Client: This site on EhpN, from Enterobacterales, mixes acidic side chains with an arginine, small polar groups and hydrophobic helix residues. How can an antibody Fv satisfy such varied chemistry?

The target is: MECKQKGHQVIVEEIKYMLKEMDVRMDDNFTDLGGNSIMAMIITDNLQKKYSINIELAQLLGSKIGEIELKPLGK

The starting design is: VH: EVQLQESGPSLVKPSQTLSLTCSVTGDSISSKKVSWIRKFPGNKLEYMGYINRRGRTQYHPSLKSRISITRDTSKNQHYLQLSSVTTEDTATYYCANLSDGYWGEGTLVTVSA VL: DIVLTQSPATLSVTPGDSVSLSCRASQSVFIDLHWYQQKSHESPRLLIKYGKTLVSGIPSRFSGSGSGTDFTLSINSVETEDFGMYFCQQSQNQPLTFGGGTKLEIK

Predicted complex (target, then binder):
Amino acid sequence: MECKQKGHQVIVEEIKYMLKEMDVRMDDNFTDLGGNSIMAMIITDNLQKKYSINIELAQLLGSKIGEIELKPLGK
Amino acid sequence: EVQLQESGPSLVKPSQTLSLTCSVTGDSISSKKVSWIRKFPGNKLEYMGYINRRGRTQYHPSLKSRISITRDTSKNQHYLQLSSVTTEDTATYYCANLSDGYWGEGTLVTVSA
Amino acid sequence: DIVLTQSPATLSVTPGDSVSLSCRASQSVFIDLHWYQQKSHESPRLLIKYGKTLVSGIPSRFSGSGSGTDFTLSINSVETEDFGMYFCQQSQNQPLTFGGGTKLEIK
Repeated sequence: MECKQKGHQVIVEEIKYMLKEMDVRMDDNFTDLGGNSIMAMIITDNLQKKYSINIELAQLLGSKIGEIELKPLGK
Repeated sequence: EVQLQESGPSLVKPSQTLSLTCSVTGDSISSKKVSWIRKFPGNKLEYMGYINRRGRTQYHPSLKSRISITRDTSKNQHYLQLSSVTTEDTATYYCANLSDGYWGEGTLVTVSA
Repeated sequence: DIVLTQSPATLSVTPGDSVSLSCRASQSVFIDLHWYQQKSHESPRLLIKYGKTLVSGIPSRFSGSGSGTDFTLSINSVETEDFGMYFCQQSQNQPLTFGGGTKLEIK
């Protein structure tokens, strides 16, 4: 629970930075906020390199932020 | 499930302002981006613009001087205004949430003298 | 503006045939390409998003492939309810644009 909550908050912060948007919530869709698939690739890469978190690109593009499945590296 | 429905006059005279309402049910206006799309005679689709949950808008550059997209969060309604219409604005107008693929039924607006 | 060119403009088939519809973009849209069906007097219905992701509730006879500039919508064993217009739409760059459509009609 703690790891999942921290991981989703990290995704929120990456989205805020990418979109220059201060109001990003767990029930938002990244693409409704103005994201596209290239931005999603960059965010996914940053999550892996900076935080050792894997997420599916399709989930970032299509799921609510809080519902994205978080996987450690190597899974 | 989200449902969207367009309403407004079906006939508008040239030089007037076209005004349409999109009513949203089954979701909060504050949680979804709403886009306006129109289909011309001949089946050409044109994206007109959007308003997001923060009230930020983006408009097609060719329409930017004539278009206004607004909302009333307390009514779950979105509004399209297109000023200075001509017969070339005759189309079926849709409101939609494109991310989830929900479209309204569409409303035909004819611009005729 | 990114131009999406759909071909063929019309495709006449018999129910049970398998078909492929083409959408070509004037510049790369990566995977930001979506497919819609629109039947006469109905709203567009989203079939495929992001090139290949089948939307929930859409029959599995529909599939999408491609990336970049060349995209294909495939229908395996066309059914009578599949006849109508098909549009591609890109969301890579503003303004969002649609293709001119392919009409799928009974032979």

Consultant: Polar groups need partners to replace the water they lose, while hydrophobic ones need a close fit. All structures and outcomes here are computed, not measured, and real binding may differ. Numbering is sequential along each chain; binder residues are marked VH or VL, and unmarked ones are the target's.

Client: What happens with VH Arg53→Gln and VL Ile31→Arg together?

Consultant: VH Arg53 forms salt bridges with target Asp23 and Asp28, and VL Ile31 rests against Ser37. The pair ranks worse than the start. No reliable pose emerges, and neither mutation can be blamed separately.

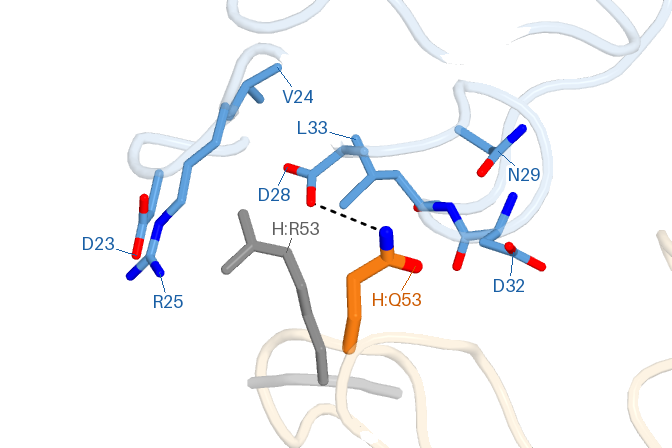
VH Arg53→Gln is shown near target Asp23, Arg25 and Asp28, with the old side chain gray, the new orange and target residues blue. Each close-up shows one of several predicted models, with close polar atoms joined by dashes; the description keeps to bonds found in a majority of the models.

Client: And VL Ile31→Thr alone?

Consultant: Replacing that contact with Ser37 also ranks worse. The pose is too uncertain to interpret, though a larger nonpolar side chain may suit this position.

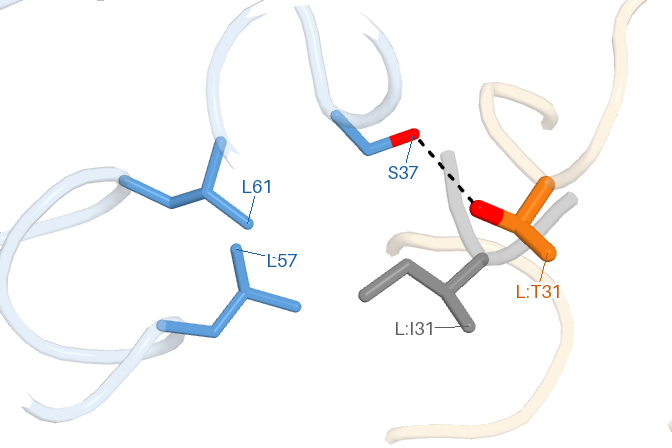
VL Ile31→Thr is shown with target Ser37, Leu57 and Leu61.

Client: What about VH Ser99→Glu?

Consultant: The serine hydrogen-bonds to target Asp32. The ranking hardly moves, so the start remains the running best. Glutamate brings a like charge near that aspartate, a cost perhaps offset by rearranged contacts at VH Arg53 and VH Arg54.

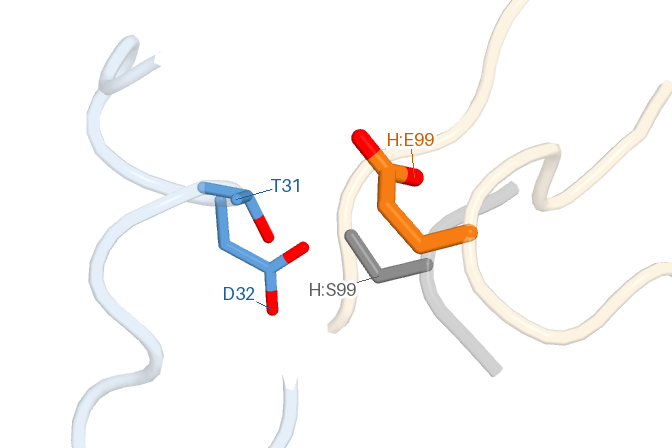
VH Ser99→Glu appears beside target Thr31 and Asp32.

Client: How does VH Lys32→His fare?

Consultant: The lysine only grazes target Asn29 and Asp32. This step ranks about level and is not kept. Histidine finds no lasting contact, but there is probably little to lose.

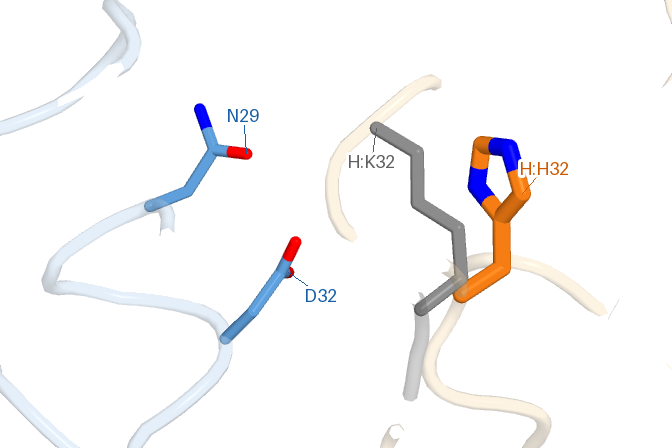
VH Lys32→His is drawn with target Asn29 and Asp32.

Client: What does VH Ser31→Arg do?

Consultant: The serine has no stable partner on the target. Arginine ranks better, giving a new running best. It forms salt bridges with Asp23 and Asp28, hydrogen-bonds to the Asp23 backbone and lies against Arg25. Pairing with the acids apparently outweighs both that nearby positive charge and the loss of VH Arg53's bridge to Asp23.

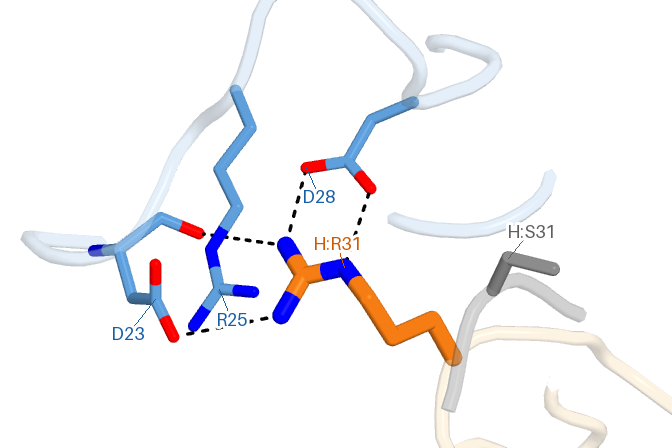
VH Ser31→Arg is shown with target Asp23, Arg25 and Asp28.

Client: And VH Lys33→Arg on that design?

Consultant: The lysine hydrogen-bonds to the backbone of target Thr31 and leans on Asp32. The result is a worse ranking. Arginine bonds to the Asp32 backbone instead, suggesting that lysine's reach suits the Thr31 backbone.

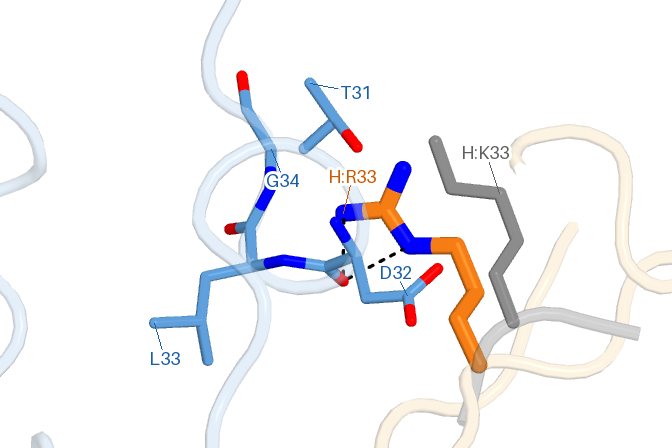
VH Lys33→Arg appears with target Thr31, Asp32 and Leu33.

Client: What about VH Arg53→Lys?

Consultant: In the running best, this arginine pairs with Glu21 and Asp28, bonds to the Asp23 backbone and touches Leu33. Lysine ranks worse. It keeps only Asp28, while VH Arg31 loses its bridge to that acid, so in this setting the two may compete.

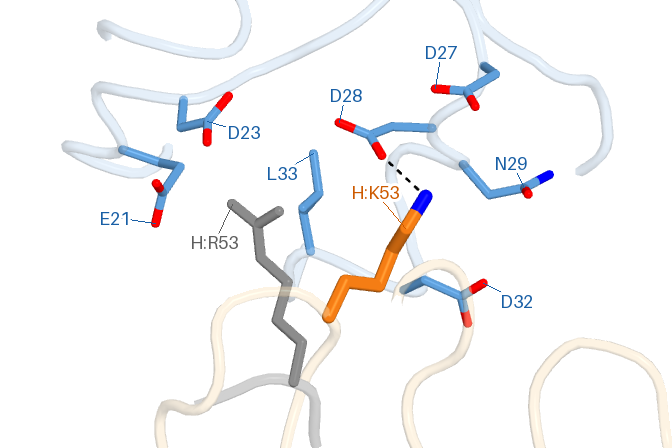
VH Arg53→Lys is shown among target Glu21, Asp23, Asp28 and Leu33.

Client: How does VH Arg31→Glu compare?

Consultant: The arginine bridges Asp23 and Asp28, and reversing its charge ranks worse. Glutamate holds no consistent contact and the pose shifts, probably because the acids repel it.

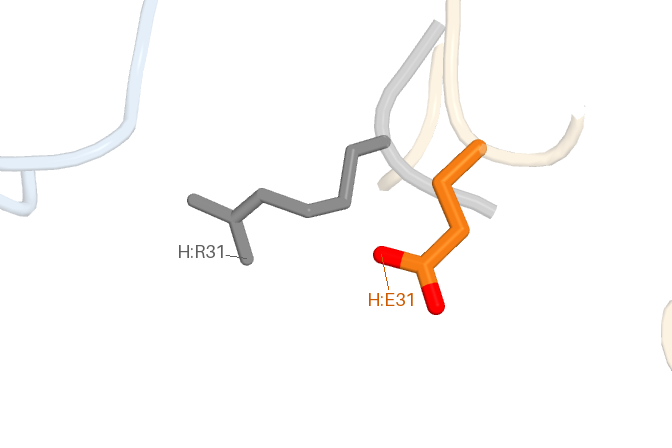
VH Arg31→Glu is shown with the old binder laid onto the new pose and no target residue close enough to draw.

Client: And VH Lys33→Tyr?

Consultant: This replaces the lysine bonded to the target's Thr31 backbone. The design ranks worse. Tyrosine lies against Asp32 and Leu33 without that bond; since arginine loses it too, the bond likely matters.

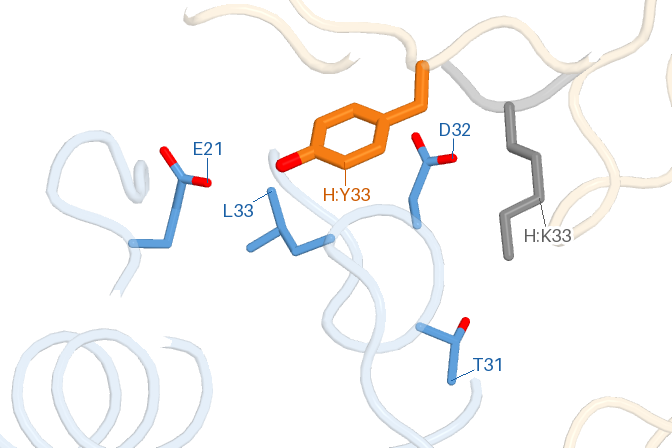
VH Lys33→Tyr is drawn with target Thr31, Asp32 and Leu33.

Client: What happens with VL Tyr50→Arg?

Consultant: The tyrosine covers Leu61 and Gly62 and hydrogen-bonds to the Leu61 backbone. Arginine comes out worse. It retains only the packing against Leu61, and some VH bonds are lost too. A flat ring may fit this helix surface more closely.

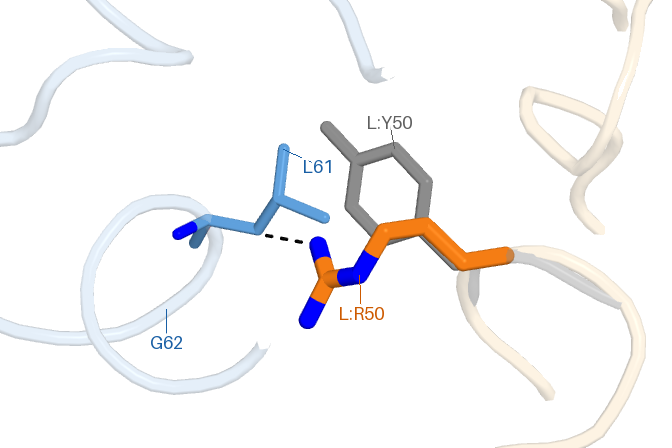
VL Tyr50→Arg appears by target Leu61 and Gly62, with the old binder laid onto the new pose.

Client: What about VH Asn97→Pro with VL Tyr50→Ala?

Consultant: The asparagine hydrogen-bonds to target Asp32, while the tyrosine sits on Leu61 and Gly62. This step ranks far worse. Proline merely brushes the aspartate, and alanine has no lasting contact. Losses on both chains plausibly add up, but their shares cannot be separated.

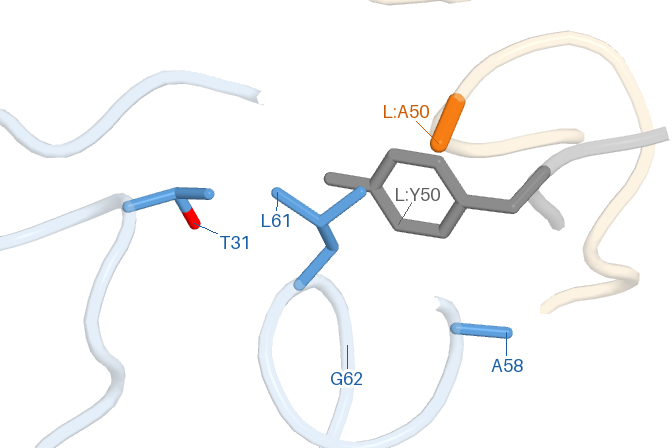
VL Tyr50→Ala is shown with target Ala58, Leu61 and Gly62.

Client: And VL Phe30→Val with VL Thr53→Asp?

Consultant: The phenylalanine nestles against Ser37, Met41 and Leu57; the threonine just reaches Ala58. Together the mutations rank worse. Valine touches Ile38 instead, and aspartate finds no steady partner. Lost aromatic packing is a plausible cause, though neither mutation is isolated.

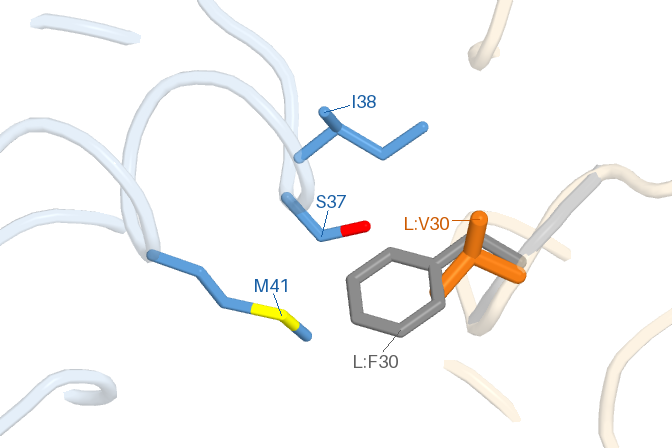
VL Phe30→Val appears by target Ser37, Ile38 and Met41, with the old binder laid onto the new pose.

Client: How does VL Gln92→Leu fare?

Consultant: The glutamine hydrogen-bonds to Ser37. Leucine ranks better and joins VH Arg31 in the running best. It only skims Ser37, so the contacts do not explain the gain.

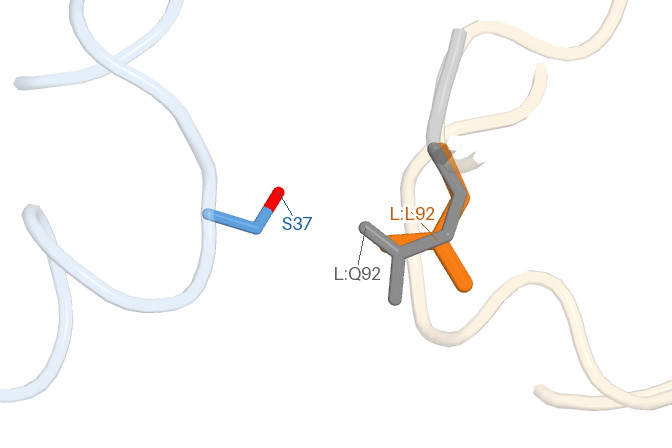
VL Gln92→Leu is drawn beside target Ser37.

Client: What does VL Tyr50→Trp do?

Consultant: The tyrosine still rests on Leu61 and Gly62. With tryptophan, the design ranks worse. The new ring touches target Thr31 and Leu61, the pose shifts, and VH Arg31 loses its bonds to Asp23. Extra bulk may displace the binder.

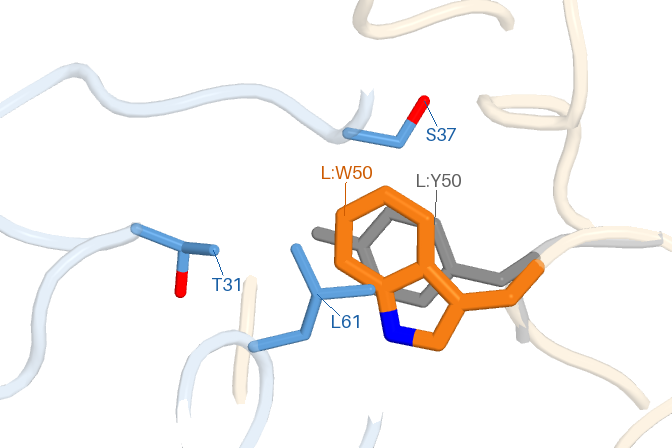
VL Tyr50→Trp appears by target Thr31, Ser37 and Leu61, with the old binder laid onto the new pose.

Client: And VH Arg53→Lys together with VH Arg54→Lys?

Consultant: Both arginines pair with Glu21; VH Arg53 also bridges to Asp23, bonds to its backbone and touches Leu33. The combination ranks better and is kept. The lysines preserve those contacts except the Asp23 salt bridge, which leaves the gain unexplained. Because VH Arg53→Lys alone ranks worse in the earlier design, its effect seems to depend on context, possibly VH Lys54 or VL Leu92.

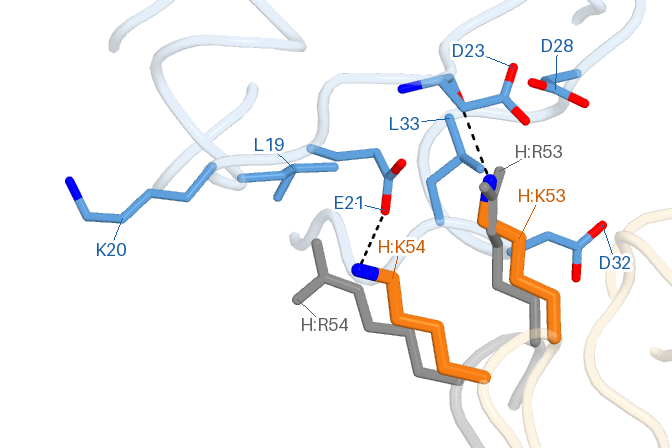
VH Arg53→Lys and VH Arg54→Lys are shown with target Glu21, Asp23 and Leu33.

Client: Which design is best overall?

Consultant: The one carrying VH Ser31→Arg, VH Arg53→Lys, VH Arg54→Lys and VL Gln92→Leu. It ranks far better than the start, with moderate confidence in its predicted interface.

Its sequence is: VH: EVQLQESGPSLVKPSQTLSLTCSVTGDSISRKKVSWIRKFPGNKLEYMGYINKKGRTQYHPSLKSRISITRDTSKNQHYLQLSSVTTEDTATYYCANLSDGYWGEGTLVTVSA VL: DIVLTQSPATLSVTPGDSVSLSCRASQSVFIDLHWYQQKSHESPRLLIKYGKTLVSGIPSRFSGSGSGTDFTLSINSVETEDFGMYFCQQSLNQPLTFGGGTKLEIK

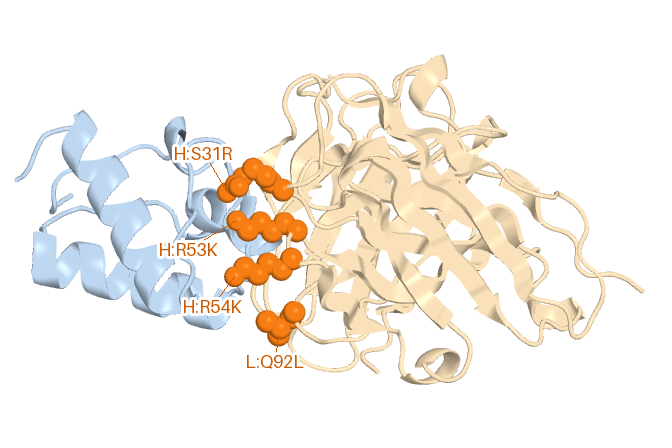
The whole final complex shows the target in pale blue, the binder in pale orange and side chains that differ from the start as orange spheres.

Client: So what does this target want from a binder?

Consultant: The predictions favor positive VH side chains facing the acidic loop: VH Arg31 at Asp23 and Asp28, and VH Lys53 with VH Lys54, introduced together, at Glu21. They also favor VH Lys33 at the target's Thr31 backbone, while neutral VH Asn97 and VH Ser99 hydrogen-bond to target Asp32.

Against the helices, they favor fitted aromatic and nonpolar groups: VL Phe30 on Met41 and Leu57, VL Ile31 on Leu57 and Ala58, and VL Tyr50 on Leu61 and Gly62. VL Leu92 is preferred to glutamine for unclear reasons.

They argue against an acid at VH position 31, bulkier replacements for VH Lys33, threonine at VL position 31, and arginine or tryptophan in place of VL Tyr50. Even arginine and lysine are not interchangeable here, so each swap is best judged alongside its neighbors.